Mutating a minibinder against hemerythrin

The target is hemerythrin from Desulfobacterales: MTAISWTDDILIHVDIIDNQHKKLLELLNDLYDAMNRGEDKEALVPTIAAMADYTFYHFMTEEKLFERFEYPEAVSHKKEHRYFAKQVTEFQNRFDRGETVLSEDILLFLKSWINNHVKKSDQKLGPFLNTRS

The starting binder is: RAERRLRALLDGLREVDERLAIRLERLFEFYFGDMDEREQARFVVRFGQRLIRFSPEVAELFGVDAERLRRAAERGLERALRQ

The two are predicted to dock like this:
């Protein structure tokens, strides 16, 4: 399973968001590299938690900008954030209770969601913010 | 129980910046308000730990003093754990 390559078409040209997207992709790629090296799956759980925590900070950043600039798509965009947070939180809770194990399914979810969100939803945000700032 | 824990976590933050405390309360309800109360109460602890961990970033984002935010979050987490 391959990680996400950083390319110029990911840029939305809003520095704080682009920097956070770069950090998110770095965390995801580090996770996949560790998995590909055969690191113990239980050792990866704190890294998944750290990535989820950074994503939470990233969501706060975007939502503050939504509010400051009255972004028309704010409600639908926040629902995407909520869906991600719910999926990751439910995984963490099931894992903590011993009801699931770390599998490729959660890693594929993280990759797919982040890629789609960055390349689709956040791409709509960039032009809006650049006309306002 | 979850509501009392969240209030305990955020009360000190109101002294740092009341608007920030209100935003964090709304954010918690939006993201986690549909969890059962037991899980919400546990997640208040994680929420407090996140605030401490990212206090420099959150402080910069909202224009508040980072050290004041960190200490308020630490005291708030301590109070929340007693709930």
């Amino acid at each position: 399973m391959t990680a996400i390559s950083w390319t110029d078409d990911i840029l939305i040209h809003v520095d704080i968001i682009d920097n956070q997207h770069k950090k998110l992709l770095e965390l995801l790629n580090d996770l996949y590299d560790a998995m590909n090296r055969g690191e113990d799956k239980e050792a990866l759980v704190p890294t998944i938690a750290a990535m989820a925590d950074y994503t939470f900070y990233h969501f706060m950043t975007e939502e503050k900008l939504f509010e400051r600039f009255e972004y028309p798509e704010a409600v639908s965009h926040k629902k995407e954030h909520r869906y991600f947070a719910k999926q990751v939180t439910e995984f963490q809770n099931r894992f903590d209770r011993g009801e699931t194990v770390l599998s490729e399914d959660i890693l594929l979810f993280l990759k797919s969601w982040i890629n789609n969100h960055v390349k689709k939803s956040d791409q709509k945000l960039g032009p809006f913010l650049n006309t306002r700032s | 129980r979850a509501e009392r824990r969240l209030r305990a976590l955020l009360d000190g933050l109101r002294e740092v910046d009341e608007r920030l405390a209100i935003r964090l309360e709304r954010l918690f309800e939006f993201y986690f308000g549909d969890m059962d109360e037991r899980e919400q109460a546990r997640f208040v602890v994680r929420f407090g730990q996140r605030l401490i961990r990212f206090s420099p970033e959150v402080a910069e984002l909202f224009g508040v003093d980072a050290e004041r935010l960190r200490r308020a979050a630490e005291r708030g987490l301590e109070r929340a754990l007693r709930q």

All structures and binding effects described here are inferred by computation, not observed in experiments.

Step 1. With the starting binder as the parent sequence, what does Glu57Met/Leu61Lys do in its third helix?

Prediction: Predicted affinity decreases sharply, and the parent stays. In the parent, Glu57 rests on target Tyr57, and Leu61 on target Met60, Thr61 and Lys64. The variant has no reliable pose, though a lysine beside target Lys64 could plausibly be repelled.

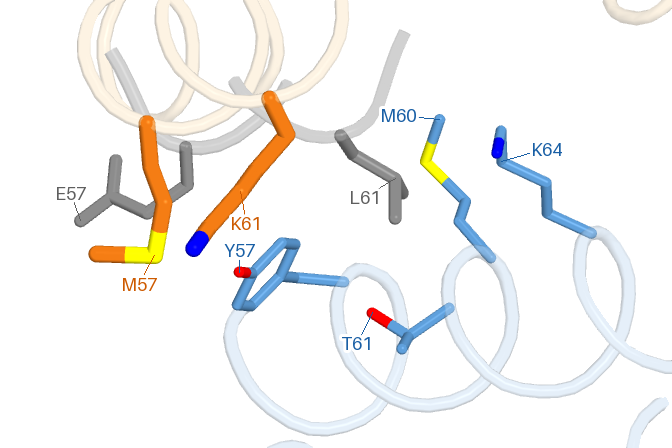
Glu57Met/Leu61Lys is overlaid on the parent's pose near target Tyr57, Met60, Thr61 and Lys64, with old side chains gray, new ones orange and target residues blue. The close-ups each come from a single predicted structure, whose polar contacts are dashed; only those that persist from model to model count as bonds in the text.

Step 2. How does Asp34Gln/Arg50Lys, in helices 2 and 3, compare with the parent?

Prediction: It is expected to be a much weaker binder and is dropped. Binder Asp34 forms a salt bridge with target Lys86, while Arg50 pairs with target Asp53 and lies against Phe56. Glutamine lacks the charge and lysine the flat guanidinium group, but without a dependable pose neither can be singled out.

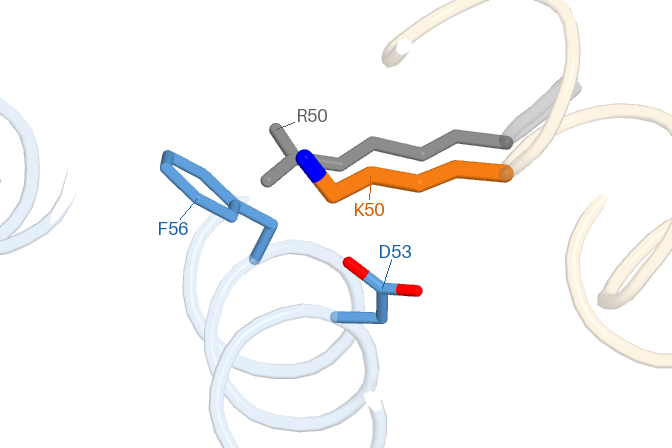
Arg50Lys is shown with target Asp53 and Phe56.

Step 3. What follows from Phe54Ile/Glu57Arg in helix 3?

Prediction: Predicted binding is far weaker, so the parent is kept. Binder Phe54 covers target Asp53, Tyr54 and Tyr57, and Glu57 also meets that last tyrosine. The variant cannot be placed with confidence, leaving the cause open.

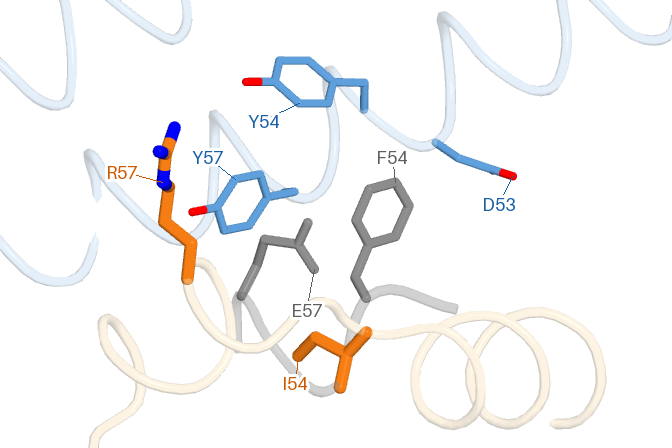
Phe54Ile/Glu57Arg is overlaid on the parent's pose by target Asp53, Tyr54 and Tyr57.

Step 4. What is the effect of Leu27Glu/Arg42Glu, in helices 2 and 3?

Prediction: Predicted affinity increases, and this becomes the parent sequence. Binder position 27 trades hydrophobic contact with target Phe56 and Met60 for a salt bridge to Lys78, despite sitting near the like-charged Glu63. Glu42 reaches target Asn93, whereas Arg42 had no lasting partner. Binder Arg26 also pairs with target Glu67. Better charge matching may explain the gain, though the mutations are not tested separately.

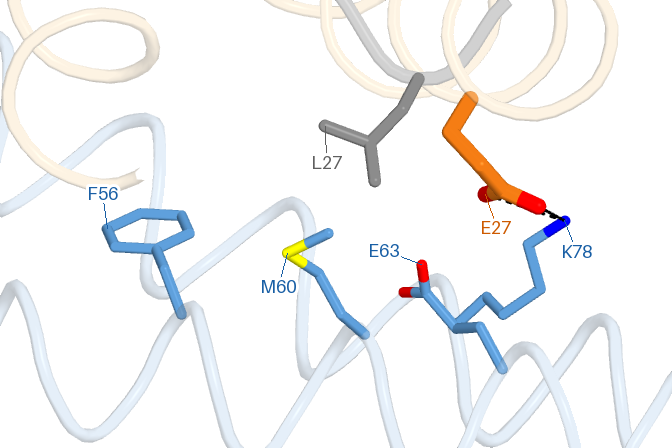
Leu27Glu is shown with target Phe56, Met60, Glu63 and Lys78.

Step 5. How does helix 3 respond to Phe43Leu/Arg46Gln/Leu61Pro?

Prediction: The variant is far inferior by the score and is discarded. In the parent, Phe43 lies on target Phe56 and Ala85, Arg46 pairs with target Asp96, and Leu61 sits by target Met60. No trustworthy pose emerges. The lost charge, the lost ring or proline's disruption of the helix could each contribute.

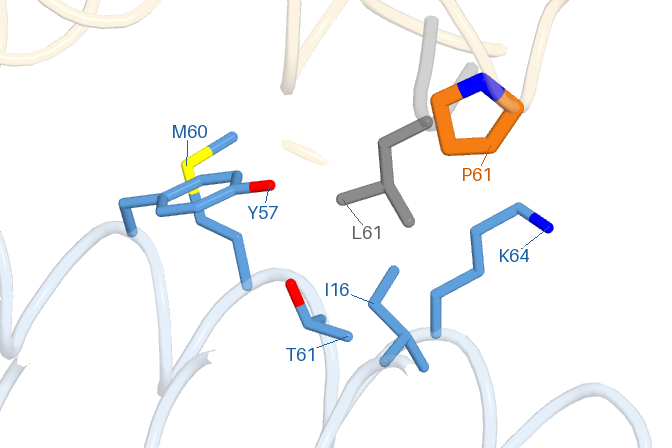
Leu61Pro is overlaid on the parent's pose among target Ile16, Tyr57, Met60, Thr61 and Lys64.

Step 6. What does Phe30Tyr do by itself in helix 2?

Prediction: Predicted binding is weaker, and Phe30 stays. The tyrosine still lies along target Lys78 and Arg82 and keeps the backbone hydrogen bond to Arg82, but leaves Lys79. Binder Asp34 also loses contact with target Arg82 and Lys86. The added hydroxyl may shift how the ring sits among these long side chains.

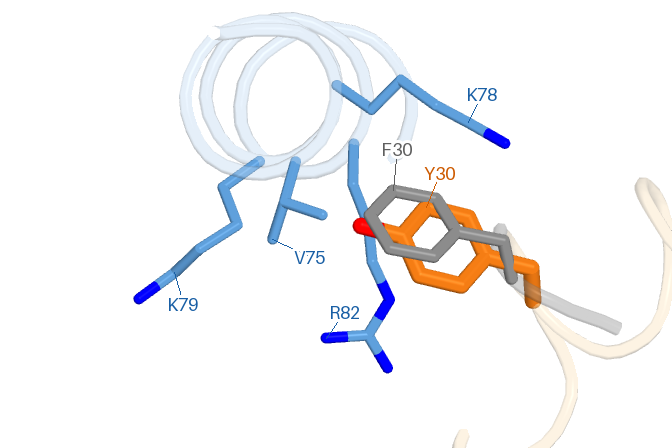
Phe30Tyr is shown with target Val75, Lys78, Lys79 and Arg82.

Step 7. What comes of Tyr31Trp/Arg53Phe, in helices 2 and 3?

Prediction: A large decrease in predicted affinity leaves the parent in place. Binder Tyr31 hydrogen-bonds to target Glu63 and nestles against His81, Arg82 and Ala85; the bulkier tryptophan keeps only Arg82. Phe53 loses the arginine's salt bridge to target Asp53 and finds no steady partner. Both polar losses probably matter.

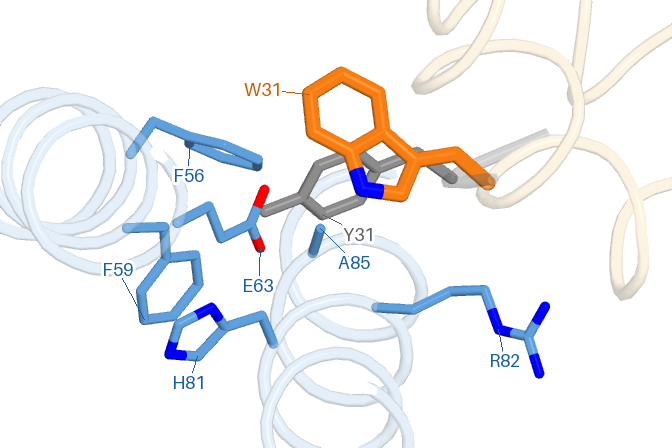
Tyr31Trp is shown with target Phe56, Phe59, Glu63, His81, Arg82 and Ala85.

Step 8. How does Glu3Arg/Gly12Ala/Phe43Tyr, in helices 1 and 3, fare?

Prediction: It is expected to be a stronger binder and becomes the parent. Binder position 43 moves from target Phe56 and Ala85 to Thr89, while binder Phe32 gains target Ala85, Lys86 and Thr89. Positions 3 and 12 have no steady target contact before or after, though alanine may stabilize helix 1. The credit cannot be divided.

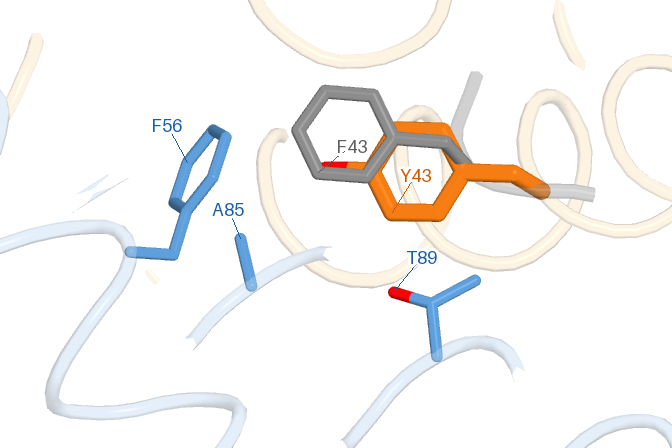
Phe43Tyr is shown with target Phe56, Ala85 and Thr89.

Step 9. What happens with Tyr43Leu/Glu57Phe in helix 3?

Prediction: Predicted affinity falls steeply, and the parent is retained. Leu43 still touches target Thr89 and Phe57 still touches target Tyr57, so the direct contacts explain little. Elsewhere, binder Phe30 loses target Lys79 and binder Phe32 loses target Lys86, suggesting a shift in seating.

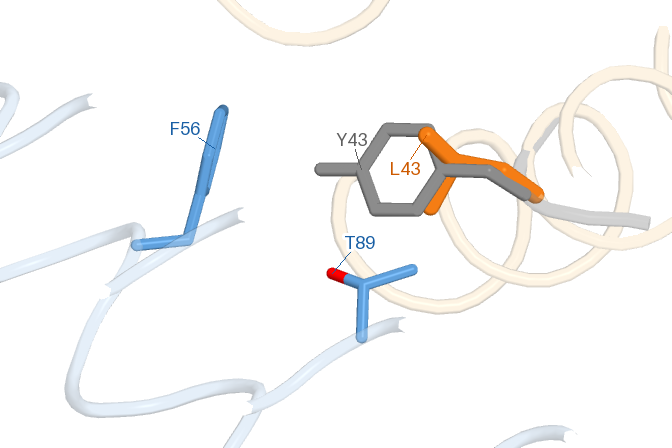
Tyr43Leu is shown with target Phe56 and Thr89.

Step 10. What does Gly33Ala/Glu57Arg do in helices 2 and 3?

Prediction: Predicted binding is stronger, and both mutations carry forward. Ala33 grazes target Arg82, where glycine had no steady contact, and may firm up its helix. Arg57 lies on target Tyr57 as glutamate did, possibly adding a cation–π interaction. Binder Phe30 gains target Val75, while Phe32 loses the contacts from step 8. Glu57Arg also appeared in step 3, so its partner mutation or background evidently matters.

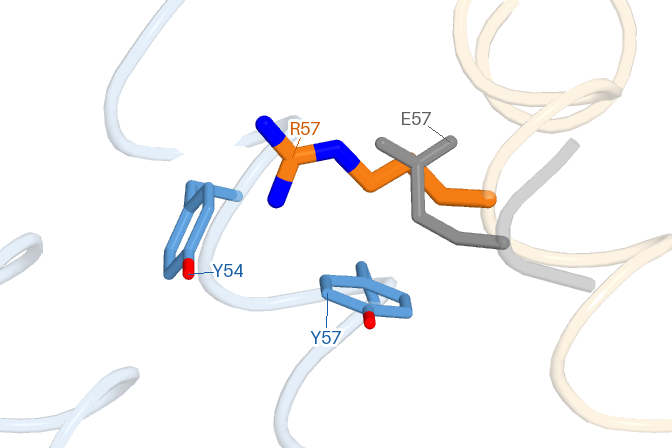
Glu57Arg is shown with target Tyr54 and Tyr57.

Step 11. What is the effect of Met35Leu, in the loop after helix 2?

Prediction: A much weaker binder is expected, so Met35 remains. The methionine leans on target Lys86, and the variant has no convincing pose. Branched leucine may fit poorly where a flexible, unbranched chain is accommodated.

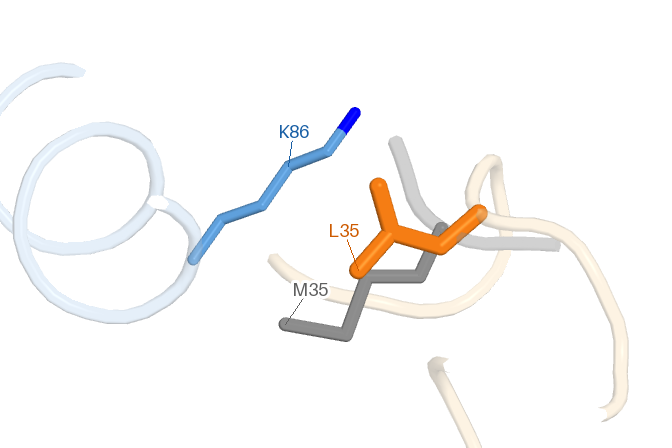
Met35Leu is overlaid on the parent's pose beside target Lys86.

Step 12. How does Phe30Gln/Arg50Tyr, in helices 2 and 3, compare?

Prediction: It is far inferior by the score and is set aside. Binder Phe30 spans target Val75, Lys78, Lys79 and Arg82, while Arg50 now lies on target Phe56 and hydrogen-bonds to Thr89 and Gln92. The variant's placement is uncertain, but glutamine offers less nonpolar surface and tyrosine is unlikely to reproduce arginine's bonds.

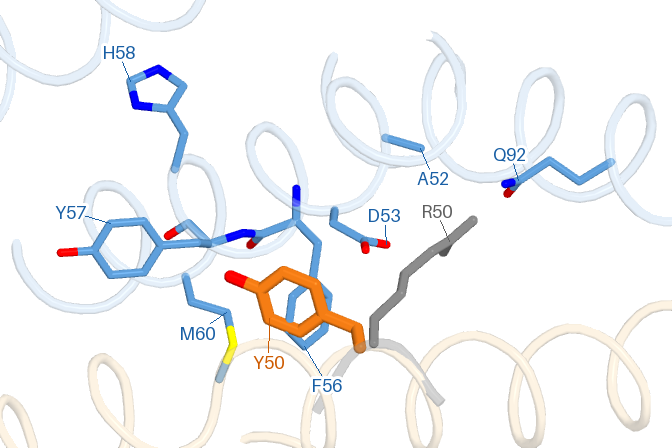
Arg50Tyr is overlaid on the parent's pose near target Ala52, Asp53, Phe56, Tyr57, His58, Met60 and Gln92.

Step 13. What results from Phe30Tyr/Arg38Glu, in helices 2 and 3?

Prediction: Predicted affinity decreases greatly, and the parent stands. Binder Arg38 sits near target Arg97, so reversing its charge might relieve repulsion, yet no reliable pose results. Tyr30 was already unfavorable alone, so Glu38 cannot be judged separately.

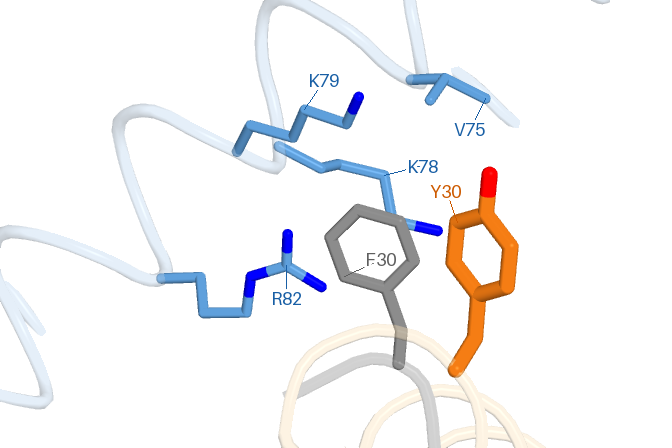
Phe30Tyr is overlaid on the parent's pose by target Val75, Lys78, Lys79 and Arg82.

Step 14. What does Arg53Leu/Phe54Leu do in helix 3?

Prediction: Predicted binding is much weaker, and neither mutation is kept. Leu53 only brushes target Asp53, losing the salt bridge, although binder Arg50 forms one instead. Leu54 retains target Asp53 but not Tyr54 or Tyr57. Surrounding an aspartate with leucines may be costly.

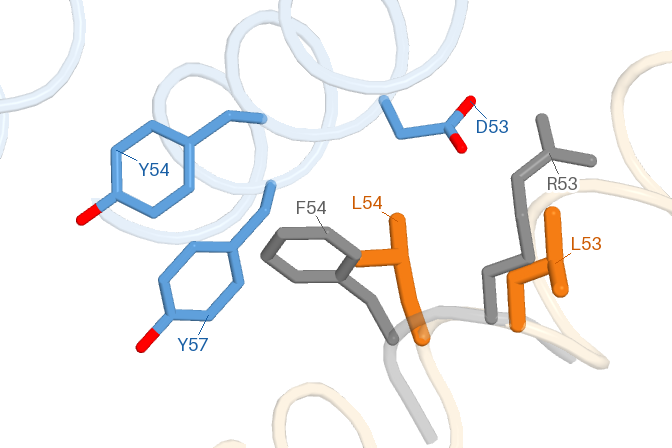
Arg53Leu/Phe54Leu is shown with target Asp53, Tyr54 and Tyr57.

Step 15. How does Arg53Met/Leu61Pro/Phe62Leu fare in helix 3?

Prediction: The variant is expected to bind far more weakly and is dropped. In the parent, Arg53 pairs with target Asp53, while Leu61 and Phe62 cover target Met60 and Lys64. No pose is dependable, but the missing charge and a proline in the helix are plausible causes.

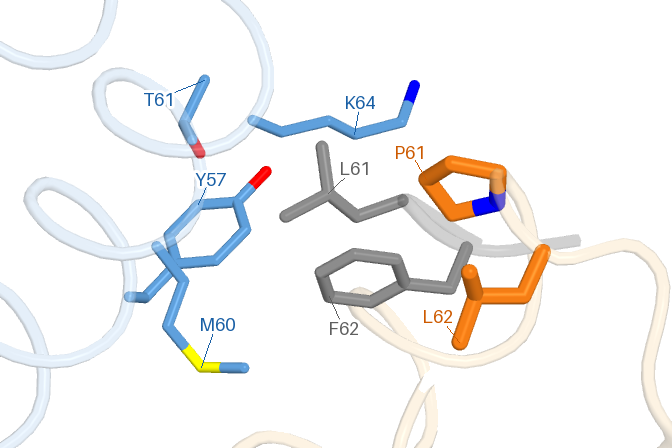
Leu61Pro/Phe62Leu is overlaid on the parent's pose near target Tyr57, Met60, Thr61 and Lys64.

Step 16. What follows from Phe30Tyr/Ala33Asp in helix 2?

Prediction: Predicted affinity drops heavily, so the parent is unchanged. Both binder positions border target Arg82. Aspartate could in principle pair with it but favors helices less than alanine does. With Tyr30 also present and no credible pose, its own effect is unknown.

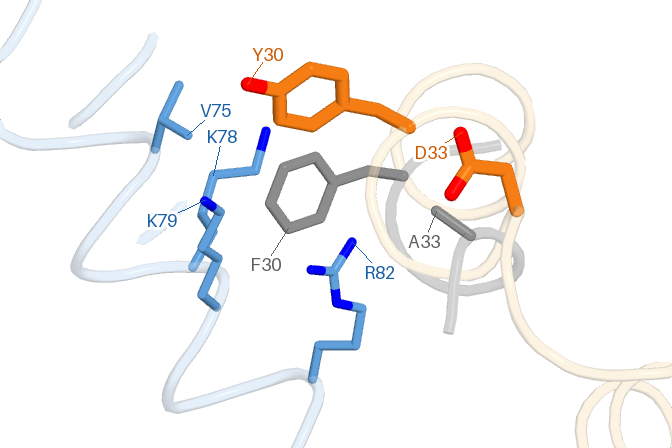
Phe30Tyr/Ala33Asp is overlaid on the parent's pose by target Val75, Lys78, Lys79 and Arg82.

Step 17. What does Phe54Thr do by itself in helix 3?

Prediction: Predicted affinity increases, making this the parent sequence. Threonine keeps target Asp53 but gives up Tyr54 and Tyr57, and binder Arg57 now reaches target Tyr54. A small polar residue may suit the aspartate while leaving the arginine room. Lost aromatic packing at position 54 is therefore unlikely to explain steps 3 and 14 by itself.

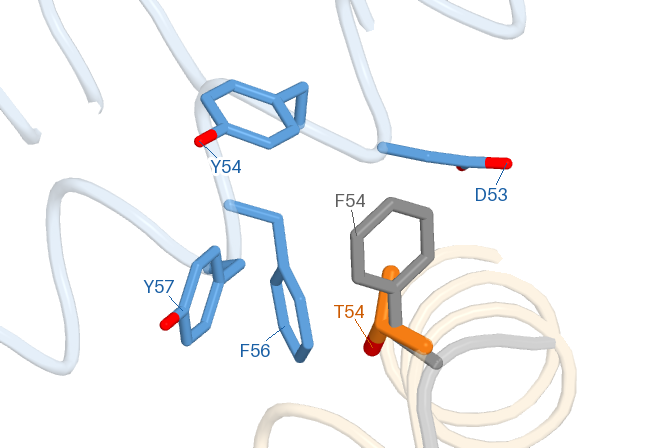
Phe54Thr is shown with target Asp53, Tyr54, Phe56 and Tyr57.

Step 18. What is the effect of Leu10Ile/Leu24Met, in helices 1 and 2?

Prediction: Predicted binding is far weaker, and the parent is kept. Binder Leu10 has no steady target contact and Leu24 only skims target Met60, so the interface does not explain why the variant lacks a reliable pose. The binder's own core may be disturbed.

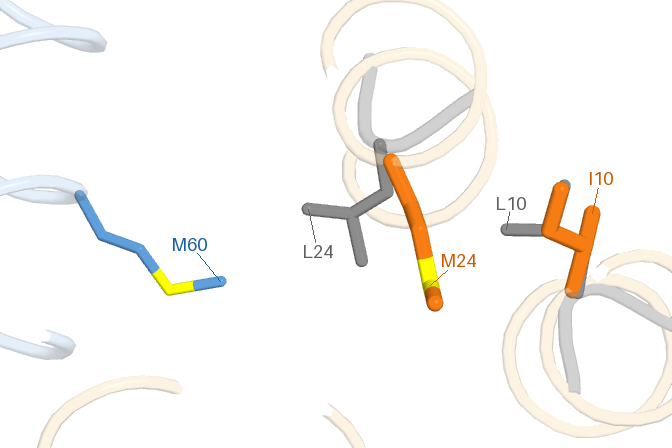
Leu10Ile/Leu24Met is overlaid on the parent's pose near target Met60.

The best design overall comes from step 17 and carries Glu3Arg/Gly12Ala/Leu27Glu/Gly33Ala/Arg42Glu/Phe43Tyr/Phe54Thr/Glu57Arg. Its interface is confidently modelled, and its predicted binding is far stronger than that of the starting binder.

The final sequence is: RARRRLRALLDALREVDERLAIRLEREFEFYFADMDEREQAEYVVRFGQRLIRTSPRVAELFGVDAERLRRAAERGLERALRQ

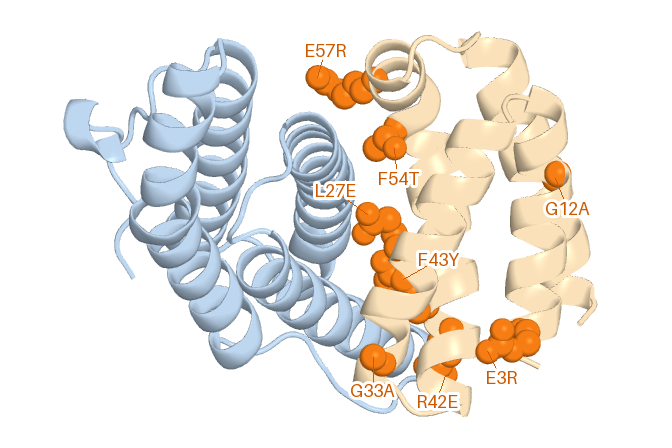
The final complex is shown with the target pale blue, the binder pale orange and the side chains that differ from the start as orange spheres.

The predictions favor a binder that lays helices 2 and 3 across this helical surface, with nonpolar packing bordered by matched charges. On helix 2, they favor phenylalanine at 30 against target Val75, Lys78, Lys79 and Arg82, and tyrosine at 31 bonded to target Glu63. Binder Arg23 and Arg26 pair with target Glu67, and the loop prefers methionine at 35 beside target Lys86.

On helix 3, the favored design uses Glu42 for target Asn93 and Arg97, and Tyr43 for target Thr89. Its arginines at 46, 50, 53 and 57 meet target Asp96, Gln92, Asp53 and the Tyr54/Tyr57 pair, respectively. Small, polar threonine suits position 54, while hydrophobic Phe47, Leu51, Val58, Leu61 and Phe62 cover the patch around target Phe56, Met60 and Lys64.

Single mutations argue against tyrosine at binder position 30 and leucine at 35. Combined mutations suggest, less firmly, avoiding proline at 61, leucine at 43, tryptophan at 31, replacement of the arginines at 46, 50 and 53, and changes to the leucines at 10 and 24.